Mutating an antibody Fv against a BolA family regulator

Our target is a BolA family transcriptional regulator from Pseudomonadota: MSARSDEIHHLLMQAFNPSALQVEDESWKHAGHTGAKESGGGHFVVHITAAKFSGKSRIACHRMVNQTLKDKFGPMIHALSIHTKAL

Our starting design is an antibody Fv, with a heavy and a light chain: VH: QVQLVESGPEMRKPGESLKISCKTSGYDFEWYDIAWVRQLPGKGLQWMGIIYADESVKRYHPSVQGHVTMSTDSSLTTAYLQWSSLKASDTGIYYCARANSLELENYYFESWGQGTLVTVSS VL: DIQLTQSPDSLAVSLGERATINCKSSQSLLEEEYGKNNLAWYQHKSGQPPKLLFFWASIRESGVSDRFSGSGSGTDFTLTIDNLQAEDVALYYCQHSSDNYINFGQGTKLEIK

A model of the two together, with the target as the first chain:
């Protein structure tokens, strides 16, 4: 659990009021000299269940998550794996 | 630890039915899609299809559309691939893989089953 | 649909030397919103399942030797294996996915000279 994963968690809680949210920092799993030095950004996995995803395609749900975190790509997020469920 | 354990080797004649399985463990089955990838004799890897864990979406490669059926059983954390009528050209090795989804459904496959050899001959 | 063409179909390289495998796509694989190329590399040894080496063209999977590197952008991608070892004898595949379609290159067979 990192300070970066806590911030991602906070942003997603505010945007979606999810019934379930897990943010995992997997930067250790994909560390390479190039990736680790490029931006300081990490690799995160998000599992999120929220009513806002109801009736939406998986791609639309992923775009909603990406839009919420857009300003964090580069400085905080190098790669993001997204998993969504509706209520 | 993520594991995918496929059912054992199968010997069949043309026209017979077959259902093979891919039992998963070590992760929450409902979060990840399952892909099926085959290798026919003398050929490279060929994607056959991908299925959502809840079966709400099933997508098949055109070369196998209508010939195979994918399914899942969430209570058993198992994916299935089945033929109602096998052909000799179905002989090959069949892999299941857990699909890692990146942004916008960009799939890659970290975890694979060990492969099921299917032999179809007279 | 996007086609992936690998070259060469096979190659033989001396132990300790560098092996280079190319993958060309019929369309750009660059996801412009993120500046990342949607391409993965796999190693497939006889009797084993495929093993993921890289995703996003250049991000190394856990447990993959640093002798391997992935590079390229757009339509041209390269897998490089430095200081070739006997254990590297395998088939190598590039892979792309988009929307409803997943595609593998035809494969490249790597042998020790």
């Amino acid at each position: 659990m990192s300070a970066r994963s806590d911030e991602i968690h906070h942003l997603l809680m505010q945007a979606f009021n999810p019934s379930a949210l897990q943010v995992e920092d997997e930067s250790w799993k994909h560390a390479g000299h190039t990736g680790a030095k490029e931006s300081g950004g990490g690799h995160f996995v998000v599992h999120i269940t929220a009513a806002k995803f109801s009736g939406k395609s998986r791609i639309a749900c992923h775009r909603m998550v990406n839009q919420t975190l857009k300003d964090k790509f580069g400085p905080m997020i190098h790669a993001l794996s997204i998993h969504t469920k509706a209520l | 630890q993520v594991q995918l354990v496929e059912s054992g080797p199968e010997m069949r004649k043309p026209g017979e039915s077959l259902k093979i399985s891919c039992k998963t463990s070590g992760y929450d089955f409902e979060w990840y899609d399952i892909a099926w990838v085959r290798q026919l004799p003398g050929k490279g890897l060929q994607w056959m299809g991908i299925i959502y864990a809840d079966e709400s979406v099933k997508r098949y490669h055109p070369s196998v559309q209508g010939h195979v059926t994918m399914s899942t059983d969430s209570s058993l954390t198992t994916a299935y691939l089945q033929w109602s009528s096998l052909k000799a050209s179905d002989t090959g090795i069949y892999y299941c893989a857990r699909a890692n989804s990146l942004e916008l459904e960009n799939y890659y496959f970290e975890s694979w089953g060990q492969g099921t050899l299917v032999t179809v001959s007279s | 649909d996007i086609q992936l063409t690998q070259s060469p179909d096979s190659l033989a390289v001396s132990l300790g030397e560098r092996a280079t495998i190319n993958c060309k796509s019929s369309q750009s694989l660059l996801e412009e919103e993120y500046g990342k190329n949607n391409l993965a590399w796999y190693q497939h040894k006889s009797g084993q399942p495929p093993k993921l080496l890289f995703f996003w063209a250049s991000i190394r999977e856990s447990g993959v030797s640093d002798r391997f590197s992935g590079s390229g952008s757009g339509t041209d991608f390269t897998l490089t294996i430095d200081n070739l070892q006997a254990e590297d004898v395998a088939l190598y595949y590039c892979q792309h996915s988009s929307d409803n379609y997943i595609n593998f290159g035809q494969g490249t067979k790597l042998e020790i000279k």

The site spans strands carrying His43, His47, Thr49 and Ala79 through Lys85, helices carrying Lys29, His30, Arg58, Ile59, His62 and Asn66, and loops with Glu26, Phe73 and His78. Antibody residues are labelled heavy or light and numbered sequentially along each chain; unlabelled residues are the target's. Nothing here has been made or tested, so every structure and binding effect is a prediction.

Each step mutates the best design so far, which we call the reference. Initially that is the starting design, which has no reliable pose and so no contacts we can assign.

We begin with heavy Y32S + light Y34D, replacing a tyrosine in each chain's CDR1 with a small polar residue. Predicted affinity decreases. The variant has no reliable pose either, so contacts cannot tell us why.

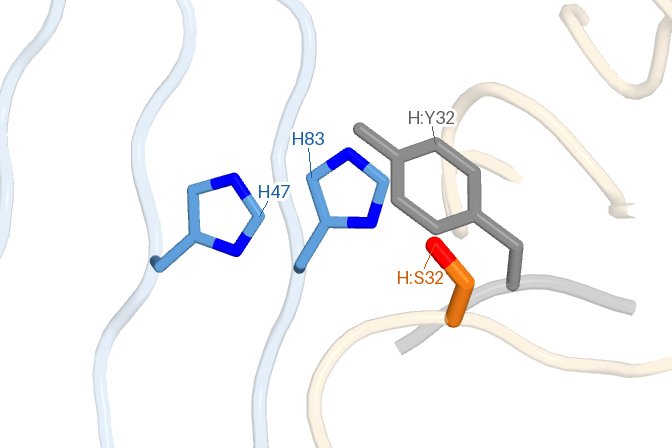
Heavy Y32S beside His47 and His83, with the old side chain gray, the new one orange and target residues blue, as in all the close-ups. In every panel, a dashed line is a polar contact in that particular model; the text counts only contacts that most of the models share.

Heavy Y52F removes just the hydroxyl from a CDR-H2 tyrosine. Computed binding goes down. The hydroxyl may be useful, but with the pose still uncertain we cannot name a partner for it.

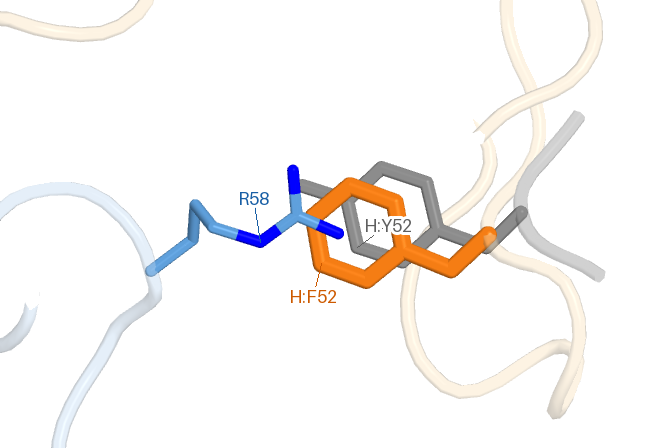
Heavy Y52F near Arg58.

Next, heavy L104P + light I59N puts a proline into CDR-H3 and an amide into CDR-L2. This is a poorer predicted binder, again without a settled pose. Restricting the backbone or losing hydrophobic surface could be responsible.

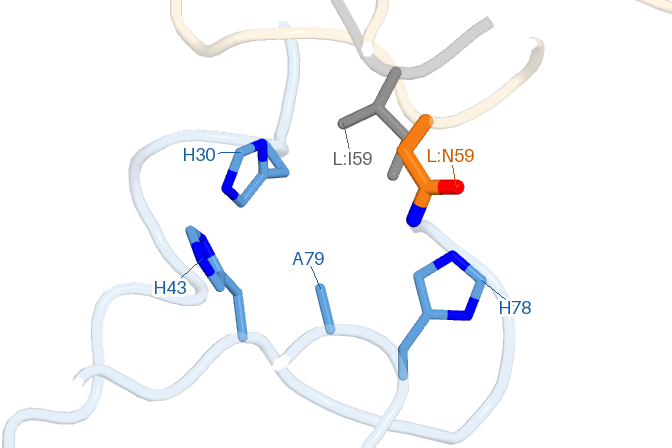
Light I59N with His30, His43, His78 and Ala79.

Heavy Y107K trades an aromatic ring in CDR-H3 for a flexible, positive side chain. The modelled interaction gets weaker, and there are no dependable contacts to explain it.

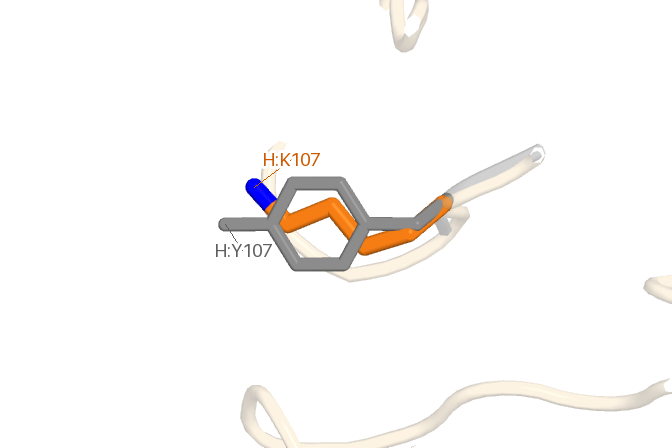
Heavy Y107K, with the old binder laid onto the new pose and no target residue close enough to draw.

Heavy E103Q + light E32S removes negative charge from CDR-H3 and CDR-L1. Predicted affinity stays about the same and the pose remains unresolved, so we keep the reference.

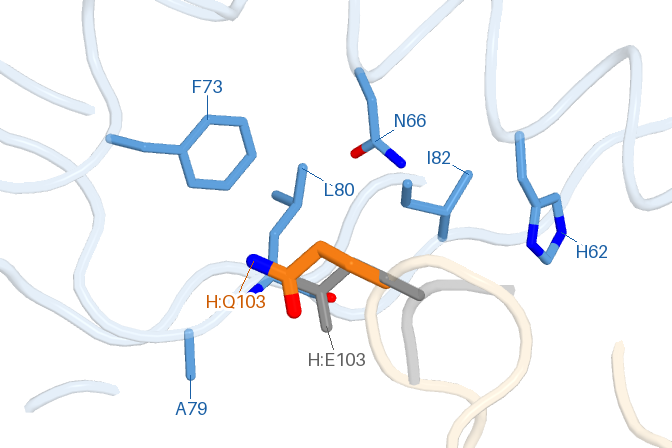
Heavy E103Q among His62, Asn66, Phe73, Ala79, Leu80 and Ile82.

In heavy Y52N + light K36R, the CDR-H2 tyrosine becomes a small amide and a CDR-L1 lysine becomes arginine. The pair is predicted to bind worse. Without a trustworthy pose, the cause stays open.

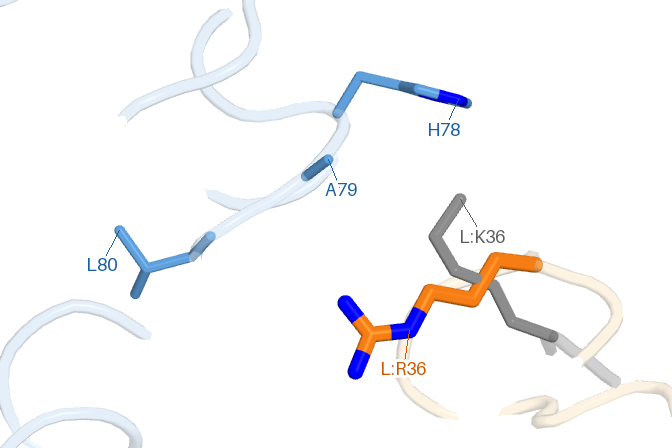
Light K36R next to His78, Ala79 and Leu80.

Now take heavy W31Y + S101T, a smaller aromatic in CDR-H1 and an added methyl group in CDR-H3. Predicted affinity increases sharply, a well-defined pose appears, and this becomes the reference. Heavy Tyr31 lies across two strands, against His47, Ile48, His83, Thr84 and Lys85, and hydrogen bonds to Thr49. Heavy Thr101 rests on His62 and makes a backbone-to-backbone hydrogen bond with Ile82. Tyrosine plausibly suits this patch by offering both a flat ring and a polar tip, though this step cannot divide the credit.

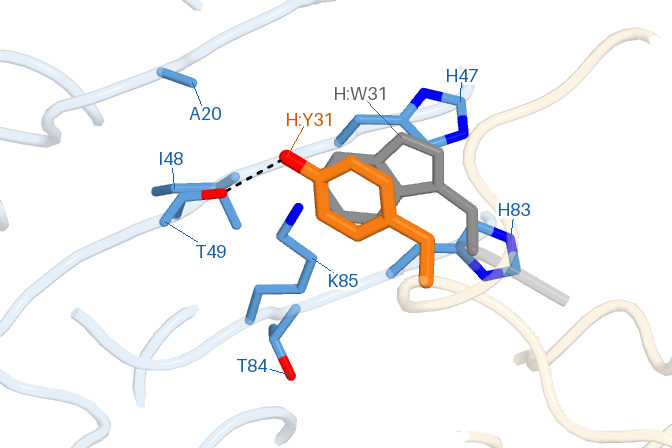
Heavy W31Y with Ala20, His47, Ile48, Thr49, His83, Thr84 and Lys85.

Heavy Y31D + T101L changes the same positions, the ring on the strands and the threonine on His62. Computed binding goes down steeply, and the pose is no longer reliable. Aspartate probably cannot cover the surface that the ring did, and leucine may crowd the approach to Ile82.

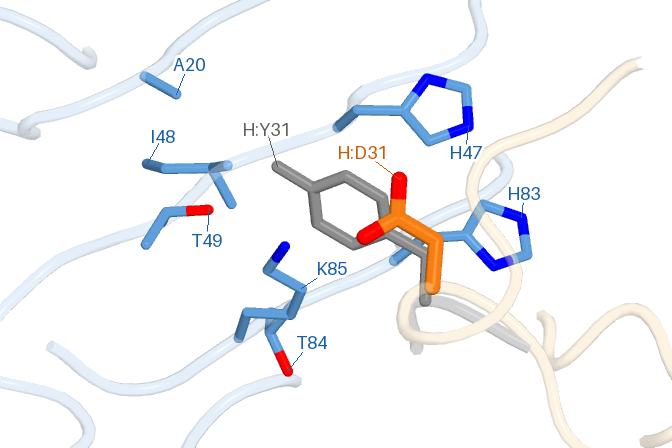
Heavy Y31D laid onto the earlier design's pose, near His47, Thr49 and His83 through Lys85.

We return to heavy E103Q, this time alone, where the glutamate leans on Asn66. The modelled interaction gets stronger, and we carry the mutation forward. Heavy Gln103 stays on Asn66 and also reaches Leu80. Elsewhere, light Lys36 gains packing and a hydrogen bond with His78, light Ser62 loses its backbone bond to Lys29, and heavy Glu110 comes close to the like-charged Glu26. A neutral amide is probably easier to bury beside leucine than a carboxylate. Earlier, the unsettled pose or the accompanying mutation may have hidden that benefit.

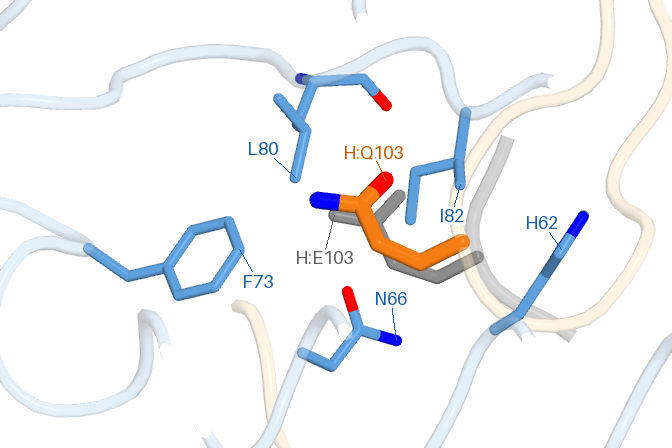
Heavy E103Q with His62, Asn66, Phe73, Leu80 and Ile82.

Consider heavy Y32V + light R60W. Heavy Tyr32 hydrogen bonds to His47 and sits against it and His83, while light Arg60 only grazes Lys29, His30 and Ala31. The variant is a far poorer predicted binder, with no dependable pose. Valine has neither the ring nor the hydroxyl to engage those histidines, although the bulky tryptophan could also be at fault.

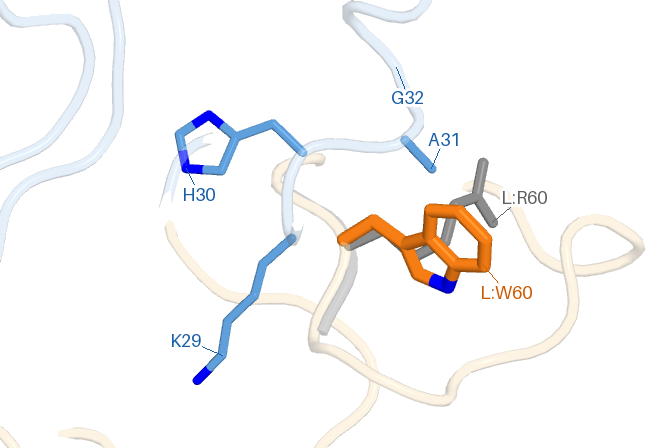
Light R60W laid onto the earlier design's pose, beside Lys29, His30, Ala31 and Gly32.

Heavy Y31H + light Y34I alters the tyrosine on the strands and another that touches Phe73 and hydrogen bonds to Asn66. Predicted affinity decreases greatly. Heavy His31 packs only against His47, with a backbone hydrogen bond to His83, and the salt bridge from heavy Asp28 to Lys85 disappears. Light Ile34 keeps Phe73 but lets go of Asn66. Heavy Gln103 and Leu104 gain hydrogen bonds, apparently too little to offset losing the tyrosines.

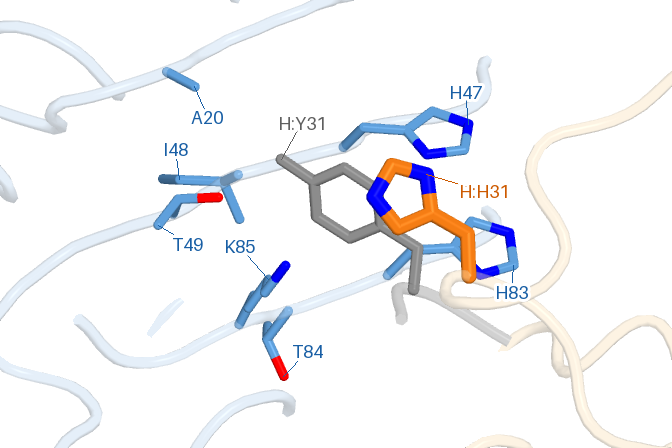
Heavy Y31H near His47, Ile48, Thr49 and His83 through Lys85.

Heavy V57E places a charge in CDR-H2, where the valine has no steady contact with the target. Computed binding goes down. The glutamate finds no lasting partner either, so the contacts leave this result unexplained.

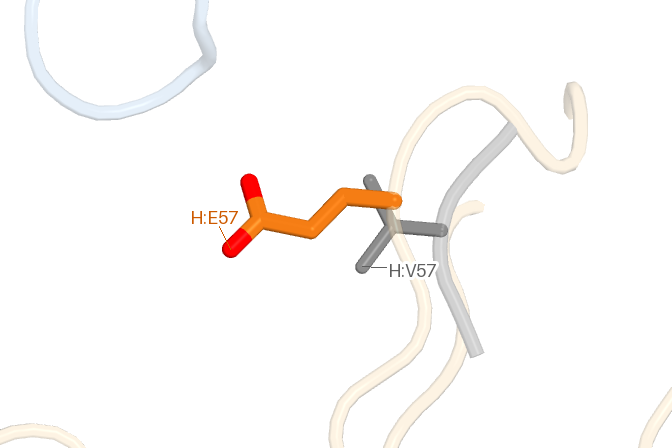
Heavy V57E, with no target residue near enough to draw.

With heavy Q103R + E110N, we replace the glutamine on Asn66 and Leu80, and a glutamate that sits near Glu26 and forms a salt bridge with Lys29. This design is predicted to bind much worse. Heavy Arg103 keeps its neighbours, adds Phe73 and hydrogen bonds to Asn66, but heavy Asn110 has no steady contact. Light Tyr34 also loses its bond to Asn66, and light Lys36 its packing on His78. The missing salt bridge, or a large charged group intruding beside the light chain, could account for the drop.

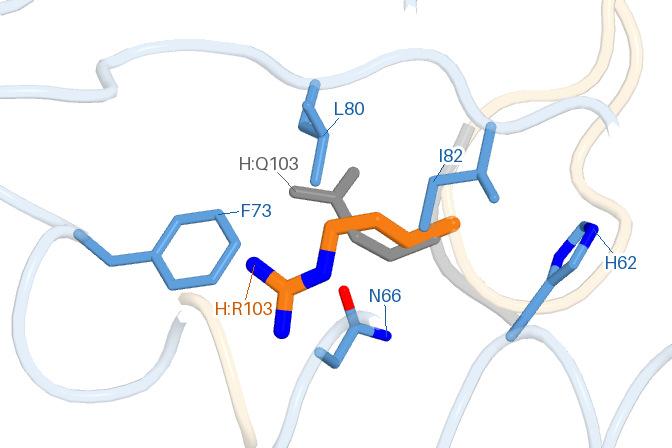
Heavy Q103R among His62, Asn66, Phe73, Leu80 and Ile82.

Heavy E105W + light D99E changes two acidic residues facing a helix: heavy Glu105 touches Arg58 and Ile59, and light Asp99 touches Ile59. Predicted affinity increases, giving us a new reference. Heavy Trp105 covers Arg58, Ile59 and now His62, while light Glu99 stays on Ile59. Heavy Gln103 leaves Asn66 and hydrogen bonds to the backbone of Leu80, heavy Leu104 leaves Arg63, and light Ser62 regains its bond to Lys29. A broad indole plausibly suits this stretch of helix, but neither mutation is tried alone.

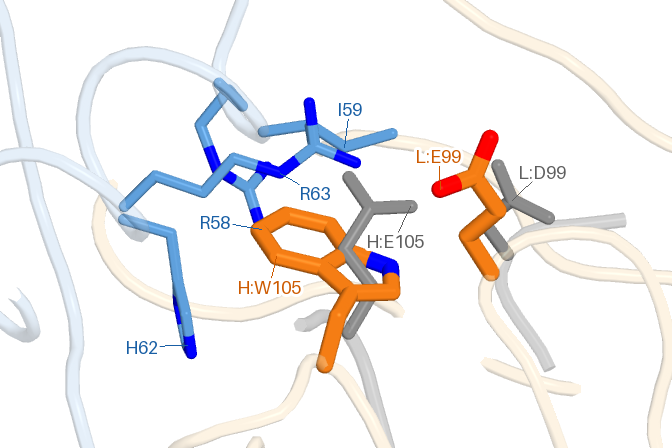
Heavy E105W + light D99E with Arg58, Ile59, His62 and Arg63.

Heavy Y31W restores the original tryptophan in place of the tyrosine that spans the strands and bonds to Thr49. The modelled interaction gets much weaker. Heavy Trp31 covers the same residues and makes a backbone hydrogen bond to His83, but the Thr49 bond is gone. Heavy Tyr32 also stops packing against His47, and light Ser62 loses its bond to Lys29. This single mutation shows that the tyrosine itself matters, probably because its hydroxyl reaches Thr49 and its ring leaves room for its neighbour.

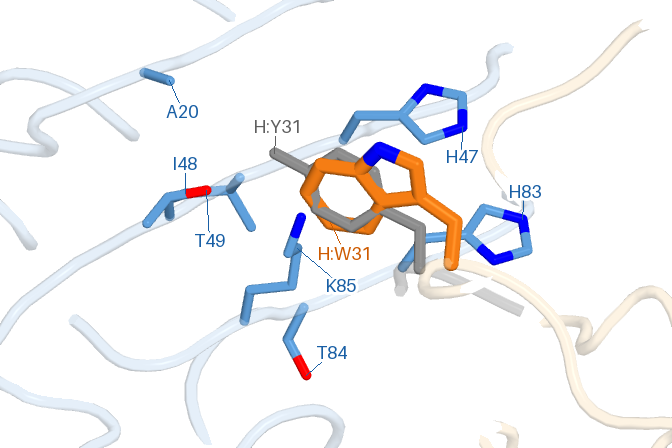
Heavy Y31W with His47, Ile48, Thr49 and His83 through Lys85.

In heavy Y52T + L102Y, the outgoing tyrosine lies against Arg58 and the leucine bonds to His62 through its backbone. The result is a poorer predicted binder. Heavy Thr52 still touches Arg58, and heavy Tyr102 keeps the backbone bond while adding Leu80 and Ser81. Heavy Thr101 gains a bond to the Ile82 backbone, but it and heavy Gln103 lose contacts with His62. The new ring may shift CDR-H3, or threonine may cover Arg58 less well.

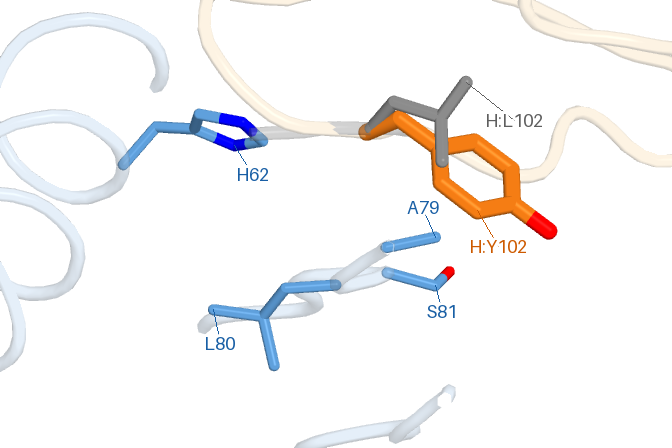
Heavy L102Y beside His62, Ala79, Leu80 and Ser81.

The best design overall therefore carries heavy W31Y + S101T + E103Q + E105W and light D99E. It has a well-defined modelled interface and is predicted to bind far better than the start.

Here is its sequence: VH: QVQLVESGPEMRKPGESLKISCKTSGYDFEYYDIAWVRQLPGKGLQWMGIIYADESVKRYHPSVQGHVTMSTDSSLTTAYLQWSSLKASDTGIYYCARANTLQLWNYYFESWGQGTLVTVSS VL: DIQLTQSPDSLAVSLGERATINCKSSQSLLEEEYGKNNLAWYQHKSGQPPKLLFFWASIRESGVSDRFSGSGSGTDFTLTIDNLQAEDVALYYCQHSSENYINFGQGTKLEIK

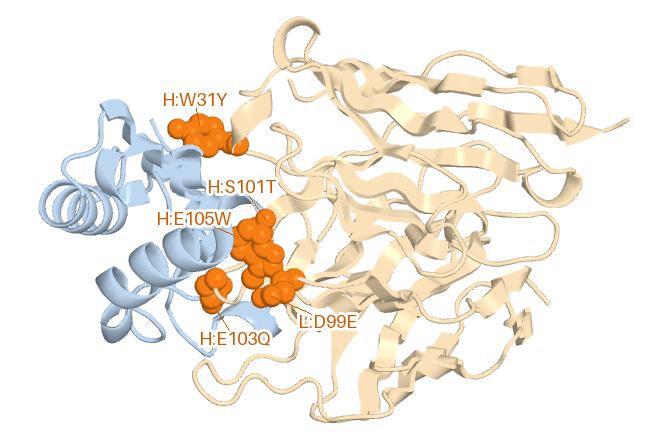
The whole final complex, with the target pale blue, the binder pale orange and the side chains that differ from the start as orange spheres.

So what does this target want? On the strands, the predictions favor tyrosine at heavy 31, reaching Thr49, with heavy Tyr32 alongside on His47 and His83. They favor a neutral glutamine at heavy 103, in a CDR-H3 that makes backbone hydrogen bonds to Leu80, Ile82 and His62. On the helix, the favored design puts a small threonine at heavy 101, a broad tryptophan at heavy 105 and glutamate at light 99, though each is supported only as part of a pair.

Around that core, the predictions favor keeping heavy Tyr52 on Arg58, light Tyr34 on Asn66 and Phe73, and light Lys36 on His78. Acidic residues belong where they meet a positive charge: heavy Asp28 with Lys85, heavy Asp33 with Arg58 and heavy Glu110 with Lys29. The predictions argue against replacing the interface tyrosines, even with other aromatics, against charge at heavy 103, and against an unpartnered glutamate at heavy 57.